Substitutions in a minibinder directed at an acyl-CoA thioester hydrolase

The target is an acyl-CoA thioester hydrolase from Verrucomicrobiales.

Target sequence: MSDGASPSPQPPSPRYTGTIRVYYFDTDAGGVVHNVAYLRMIEVVRTDLAANLGWTMKEMADTGIVPVVARTEIDYLKPARLGDDLRIEGRLVSFEKIRFHLEFEIFRASDGVLLTRCRQTMVTVNIASGRPQPVLKRWVETFPDLISR

Starting binder, the initial baseline: STYRLVFFREGGEMAAAFYPEDGDEPVYVVSADNFELFLDFIEEWYDEEGIDDEDEEIEITDEFLERLEAYLAANQ

Co-folded model of the target and the binder:
Amino acid sequence: MSDGASPSPQPPSPRYTGTIRVYYFDTDAGGVVHNVAYLRMIEVVRTDLAANLGWTMKEMADTGIVPVVARTEIDYLKPARLGDDLRIEGRLVSFEKIRFHLEFEIFRASDGVLLTRCRQTMVTVNIASGRPQPVLKRWVETFPDLISR
Amino acid sequence: STYRLVFFREGGEMAAAFYPEDGDEPVYVVSADNFELFLDFIEEWYDEEGIDDEDEEIEITDEFLERLEAYLAANQ
């Protein structure tokens, strides 16, 4: 039961699941989702995943430290279509000093069929200097099992 | 000397360029083919320098670039 005040900070979570409905602007003339549209949907979920990792858009704006996509690998297994509800599961797979790895899976909500899989290599960057920066200290403390190497 | 680092896209793939502080021509470019090796180098450099905090900033110096160039040449 929410009390309407600002809630206590939630502990960081390495996972987020979002739901996005496919609209006309996501599709080609045949009602099939554009490949580029998947990347935008992934970015929406990635943004909320980052918030669950303790890295909100406000914090990004305040500090100037942001994630930058260094590489995207995406498999289009089955098409999504106009009117589908997509369940997108995102997770932090692992991280190093300045680099971290995300995975996304996109399911059709109506029947649970996996439609798209995506992996992204991310770099933590200071916008003003352009320099790579360490990942959040909180991640090292909270998710020691996700440290790679 | 110190340098500015700029990430950019080369044919849709990530690459990096290093500029003099006051210049508009790069002195060194990391091609997209070498970008993963570049990130490996950055990981090692930051680990060696003990940079753990978000508010710490490493200077990109002549030494940095010399070692980066050697690293890339050795690991191609």
């Amino acid at each position: 039961m929410s009390d309407g005040a600002s809630p206590s900070p939630q502990p960081p979570s390495p996972r987020y699941t979002g739901t996005i409905r496919v609209y006309y602007f996501d599709t080609d003339a045949g009602g099939v989702v554009h490949n580029v549209a998947y990347l935008r949907m992934i970015e929406v979920v990635r943004t909320d995943l980052a918030a669950n990792l303790g890295w909100t858009m406000k914090e990004m704006a305040d500090t100037g430290i942001v994630p930058v996509v260094a590489r995207t690998e995406i498999d289009y297994l089955k098409p999504a279509r106009l009117g589908d509800d997509l369940r997108i599961e995102g997770r932090l797979v692992s991280f190093e000093k300045i680099r971290f790895h995300l995975e996304f899976e996109i399911f059709r909500a109506s029947d649970g069929v996996l439609l798209t899989r995506c992996r992204q290599t991310m770099v933590t960057v200071n916008i003003a200097s352009g320099r790579p920066q360490p990942v959040l200290k909180r991640w090292v403390e909270t998710f020691p099992d996700l440290i790679s190497r | 000397s110190t340098y500015r680092l700029v990430f950019f896209r080369e044919g849709g793939e990530m690459a990096a360029a290093f500029y003099p502080e006051d210049g508009d021509e790069p002195v060194y470019v990391v091609s997209a083919d070498n970008f993963e090796l570049f990130l490996d180098f950055i990981e090692e450099w930051y680990d060696e320098e003990g940079i753990d905090d978000e508010d710490e900033e490493i200077e990109i110096t002549d030494e940095f670039l010399e070692r980066l160039e050697a690293y890339l040449a050795a690991n191609q």

All structures and binding effects described here are computed estimates that only experiment could confirm.

Met14→Tyr/Glu36→Arg/Asp53→Glu/Glu57→Ser is likely a large setback and is discarded. Tyr14, on the binder's second strand, extends beyond target Ala70 to Val68 and Val69, but binder Arg9 loses its hydrogen bond to the Val69 backbone. In the binder's loop, Ser57 gives up the hydrogen bond to target Ser129, while Glu53 keeps the salt bridge to target Lys137. Position 36 stays peripheral. The lost hydrogen bonds may matter, though no single substitution can be blamed.

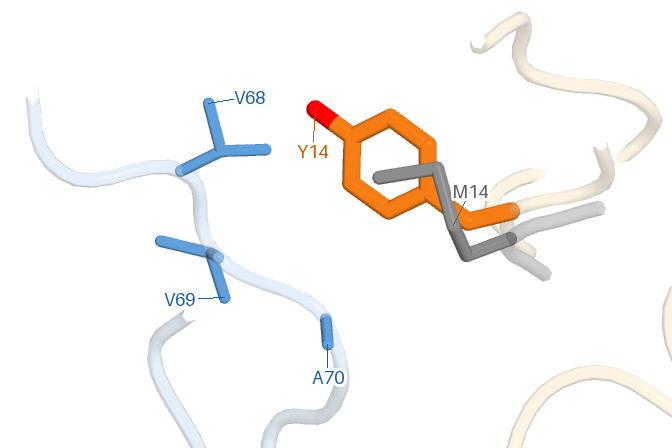
Met14→Tyr beside target Val68, Val69 and Ala70, with the old side chain in gray, the new one in orange and target residues in blue. Only one of the repeated predictions is pictured each time, with dashes for its possible hydrogen bonds; only those that persist from model to model count as bonds in the text.

With Glu43→Asp, the binder is predicted to bind less avidly, so glutamate stays. From the binder's first helix, Glu43 lies along target Glu96 to Arg99 and hydrogen bonds to the backbone of Lys97, Ile98 and Arg99. Aspartate gains a salt bridge to Arg99 but loses that residue's backbone bond and much of the packing. Being one methylene shorter, it probably cannot fit the site as fully.

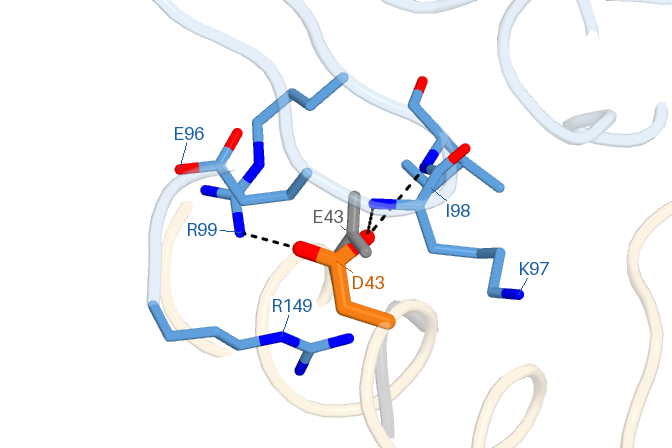
Glu43→Asp with target Glu96, Lys97, Ile98 and Arg99.

The model says Tyr3→Glu/Glu36→Asn weakens the interface, and the pair is dropped. Near the binder's N-terminus, Tyr3 only grazes target Arg131, whereas Glu3 forms a backbone hydrogen bond to it. Asn36, in the first helix, remains marginal to target Arg99. These contacts do not explain the decline.

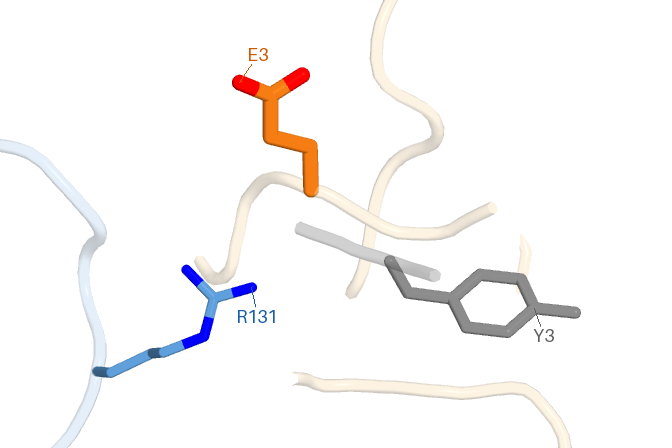
Tyr3→Glu near target Arg131.

Asp55→Gly is likely an improvement, and the variant becomes the baseline. Asp55, in the binder's loop, hardly reaches target Gln133, but Gly55 hydrogen bonds to it through the main chain. Binder Glu54 also gains contact with target Leu136, while binder Met14 leaves target Ala70. Glycine permits backbone angles that other residues disfavor, which may let the loop settle closer.

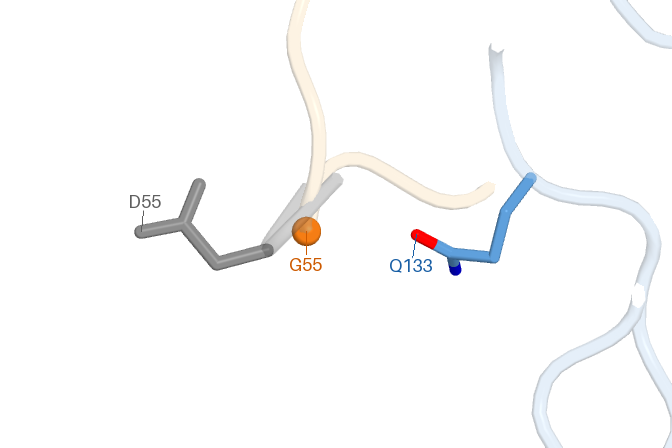
Asp55→Gly beside target Gln133.

With Glu44→Leu, the binder is expected to bind much as before, and the baseline is unchanged. Neither side chain at this first-helix position makes lasting contact with the target, which probably explains why exchanging a charge for a hydrophobic group matters little.

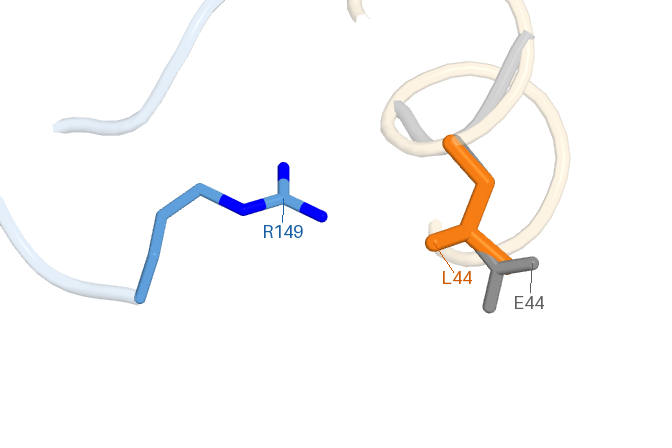
Glu44→Leu with target Arg149.

The model says Asp47→Glu/Glu57→Val leaves the interface about as strong, and neither is adopted. Glu47, in the first helix, preserves the salt bridge to target Lys97. Val57 forfeits the glutamate's hydrogen bonds to target Asn126, Ser129 and Gln133, resting instead against Asn126 and Arg131, and binder Gly55 loses its bond to Gln133. New packing, including binder Met14 against target Ala70, may compensate.

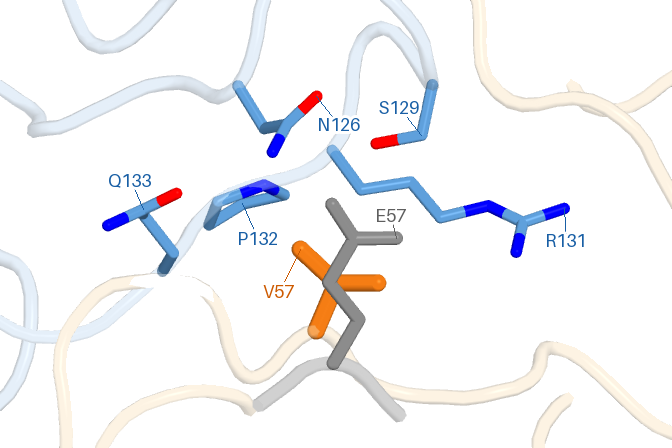
Glu57→Val among target Asn126, Ser129, Arg131 and Gln133.

Asp52→Glu/Ile60→Leu is likely a setback and is not kept. Both positions lie in the binder's loop. Asp52 forms a salt bridge with target Lys97, whereas the longer glutamate merely brushes Lys97 and Pro134. Leu60 meets target Arg131 as isoleucine does. The broken ion pair is the more plausible cause, although the substitutions are not separated.

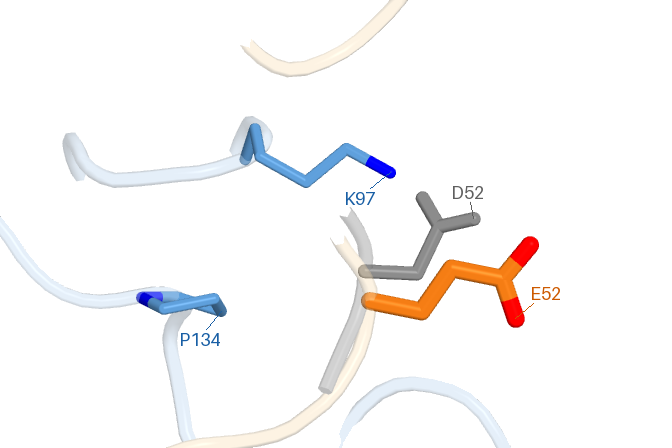
Asp52→Glu near target Lys97 and Pro134.

With Val6→Lys, predicted binding is essentially unchanged, and the baseline stands. This position on the first strand engages the target with neither side chain. A salt bridge appears elsewhere, between binder Asp40 and target Arg149, without evident benefit.

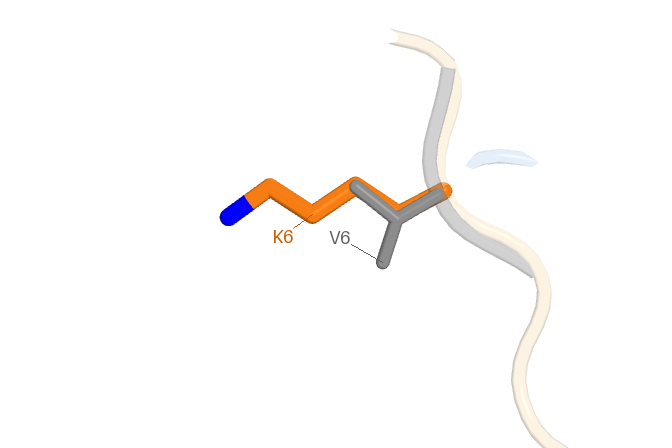
Val6→Lys, with no target residue close enough to be drawn.

The model says Asp53→Glu leaves the interface intact with no net gain, so it is not adopted here. The longer loop side chain keeps the salt bridge to target Lys137 and also lies against that lysine. Either acid seems able to reach this flexible partner.

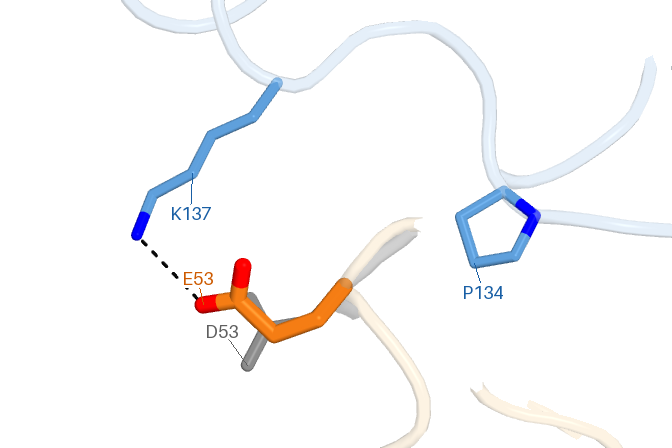
Asp53→Glu with target Pro134 and Lys137.

Leu5→Tyr/Glu43→Val/Gly55→Ser/Glu56→His is likely a severe setback and is discarded. The binder cannot be placed reliably on the target, so the new contacts are unknown. Binder Leu5 and Glu56 are marginal in the baseline, but valine cannot reproduce the side-chain hydrogen bonds of Glu43, and serine may restrict the loop at position 55. Either could contribute.

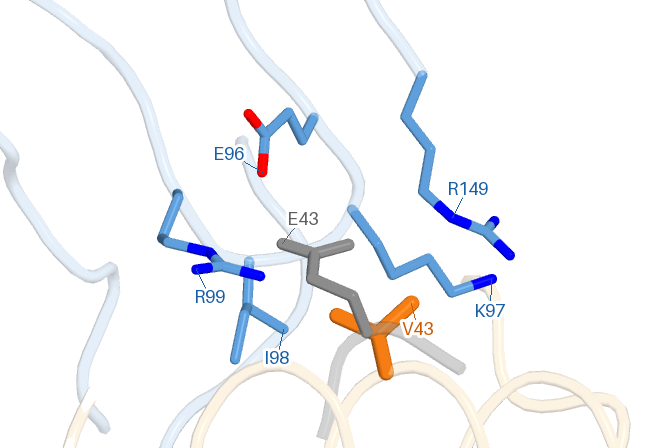
Glu43→Val with target Glu96, Lys97, Ile98 and Arg99.

With Leu39→Trp/Glu43→Ile/Asp47→Glu/Asp52→Ser, the binder is predicted to bind far less avidly, and the baseline is retained. The binder shifts on the target. Trp39 moves from target Arg99 and Val123 to Val125, Ile43 makes only packing contacts, and Ser52 loses the salt bridge to target Lys97. Glu47, one helical turn along, takes over the bonds to the target's Lys97 to Arg99 backbone. This suggests that the site strongly attracts a carboxylate, even when the helix must move to supply one.

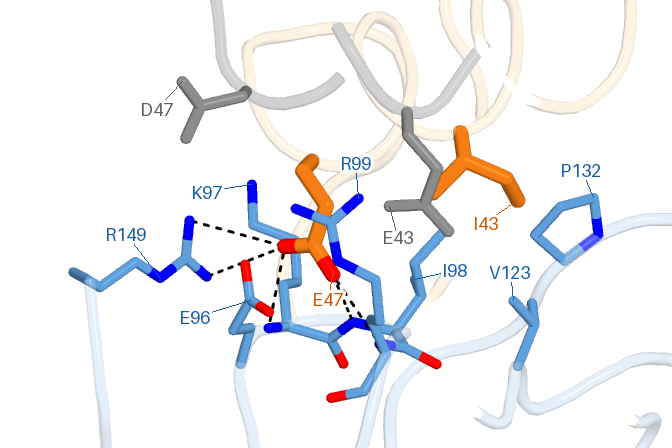
Glu43→Ile and Asp47→Glu near target Glu96 to Arg99, Val123 and Pro132, with the old binder laid onto the new pose.

The model says Glu44→Leu/Asp53→Glu/Glu56→Ala/Leu72→Ile strengthens the interface, and all are carried into a new baseline. Leu44 and, in the second helix, Ile72 have no persistent target contact. Ala56 only skims target Pro132 to Pro134, and position 53 now loses its salt bridge to target Lys137. Some packing against target Ile98 and Pro132 also disappears, so the contacts do not account for the gain. Glu44→Leu and Asp53→Glu are each neutral alone, which points to the other substitutions or to the combination.

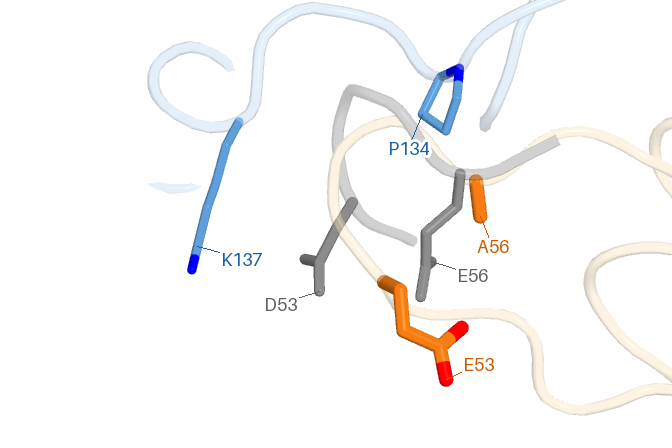
Glu56→Ala and Asp53→Glu near target Pro134 and Lys137.

Glu43→His/Gly55→Tyr is likely a major setback and is rejected. No dependable binding arrangement emerges. The variant replaces both the carboxylate that holds the target's Lys97 to Arg99 backbone and the glycine that bonds to target Gln133. Bulky rings may suit neither place, but their effects cannot be separated.

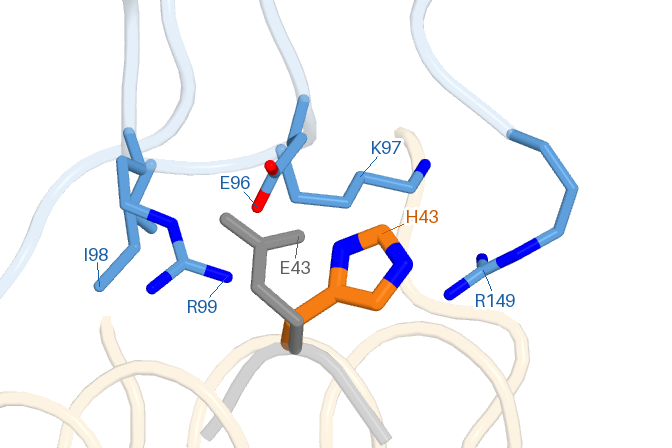
Glu43→His with target Glu96, Lys97, Ile98 and Arg99.

With Phe35→Val/Glu36→Arg, the binder is predicted to bind more avidly, and this variant becomes the baseline. Both sit in the first helix. Val35 gives up the phenylalanine's contact with target Ala70, and Arg36 only grazes target Arg99, while binder Met14 gains contact with target Val68. Removing the ring may let neighboring residues settle, but the contacts offer little explanation and neither substitution is tested alone.

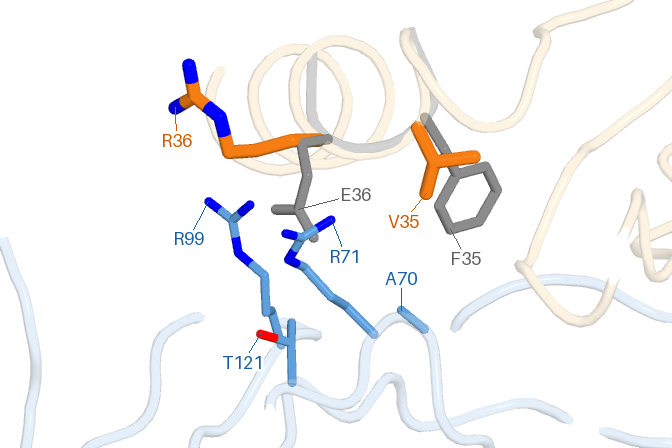
Glu36→Arg and Phe35→Val near target Ala70, Arg71, Arg99 and Thr121.

The model says Glu43→Gln greatly weakens the interface, so it is not kept. Glutamine has the same reach and replaces the like-charge approach to target Glu96 with a hydrogen bond. It retains the backbone bonds to target Ile98 and Arg99 but loses the one to Lys97. A charged carboxylate, accepting hydrogen bonds through both oxygens, apparently suits this run of backbone NH groups well enough to outweigh the repulsion.

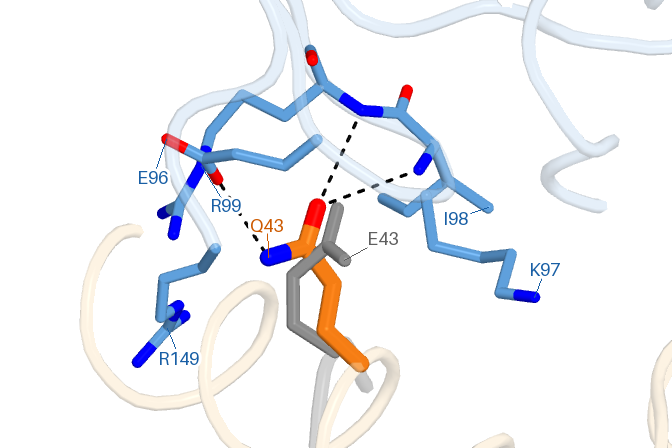
Glu43→Gln with target Glu96, Lys97, Ile98 and Arg99.

Leu5→Met/Glu57→Asp is likely a large setback and is discarded. Met5, on the first strand, makes firmer contact with target Pro132. Asp57 keeps hydrogen bonds to target Ser129 and Gln133 but loses the one to Asn126, along with packing against Arg131 and Gln133. Since the Val57 variant is tolerated, lost packing may matter more than the lost bond, though Met5 could also be responsible.

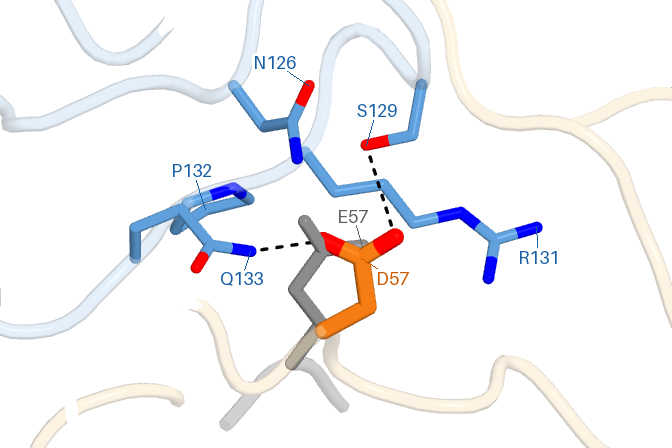
Glu57→Asp among target Asn126, Ser129, Arg131 and Gln133.

With Phe7→Tyr/Glu53→Lys, the binder is expected to bind much less avidly, and the baseline holds. On the first strand, Phe7 rests against target Pro132, whereas Tyr7 contacts target Val125 and Gly130 and hydrogen bonds to the Gly130 backbone. Lys53 stays peripheral but reverses the charge of a position that earlier pairs with target Lys137. The displaced ring or the added positive charge could outweigh the new bond.

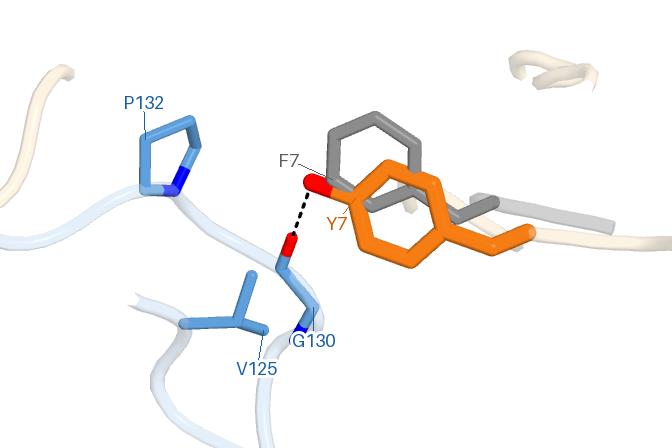
Phe7→Tyr near target Val125, Gly130 and Pro132.

The model says Phe7→Val/Leu39→Phe markedly weakens the interface, and this pair is also dropped. Val7 no longer reaches target Pro132. Phe39 meets target Arg99 and Val123 as leucine does, and binder Glu57 loses its hold on target Gln133. A gap at position 7 or crowding at position 39 could explain the result.

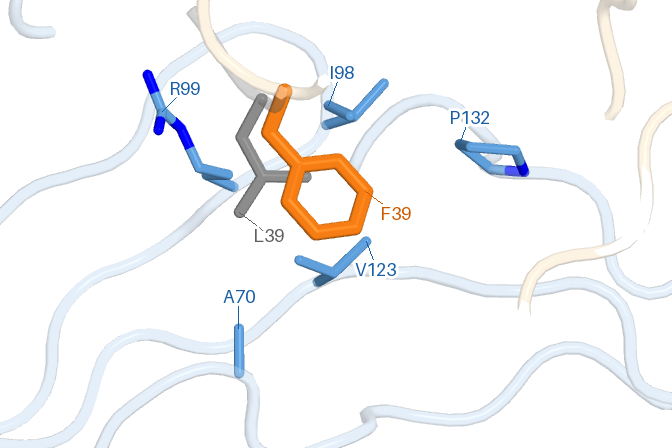
Leu39→Phe near target Ile98, Arg99 and Val123.

The best design overall carries Phe35→Val/Glu36→Arg/Glu44→Leu/Asp53→Glu/Asp55→Gly/Glu56→Ala/Leu72→Ile. It is predicted to bind far better than the starting binder, with a confidently modelled interface.

Final binder: STYRLVFFREGGEMAAAFYPEDGDEPVYVVSADNVRLFLDFIELWYDEEGIDEEGAEIEITDEFLERLEAYIAANQ

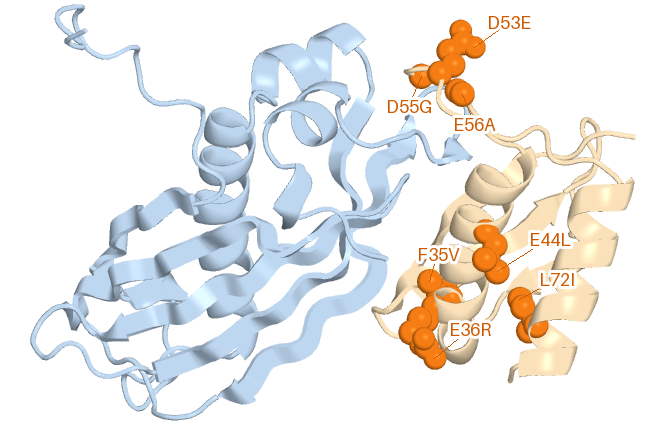
The whole final complex, with the target in pale blue, the binder in pale orange and side chains that differ from the start as orange spheres.

The predictions favor, above all, glutamate at binder position 43, hydrogen bonded to the target's Lys97 to Arg99 backbone. Shortening it or removing its charge is unfavorable even when a new salt bridge or hydrogen bond results. Around it, binder Asp40 and Asp52 pair with target Arg99 and Lys97, while binder Phe7, Leu39, Ile42 and Tyr46 cover the nonpolar surface of target Ile98, Val123, Pro132 and Pro134. Binder Arg9 and Met14 hold the target strand from Val68 to Ala70.

In the binder's loop, the predictions favor glycine at position 55 for its backbone bond to target Gln133, and glutamate, or possibly valine, at position 57 against target Arg131. Positions 6 and 44 tolerate the changes tried, and position 53 accepts either acid. Variants that replace Phe7 or Asp52, enlarge Leu39 or give Gly55 a side chain all fare worse, so these changes are best avoided, although each is seen only alongside other substitutions.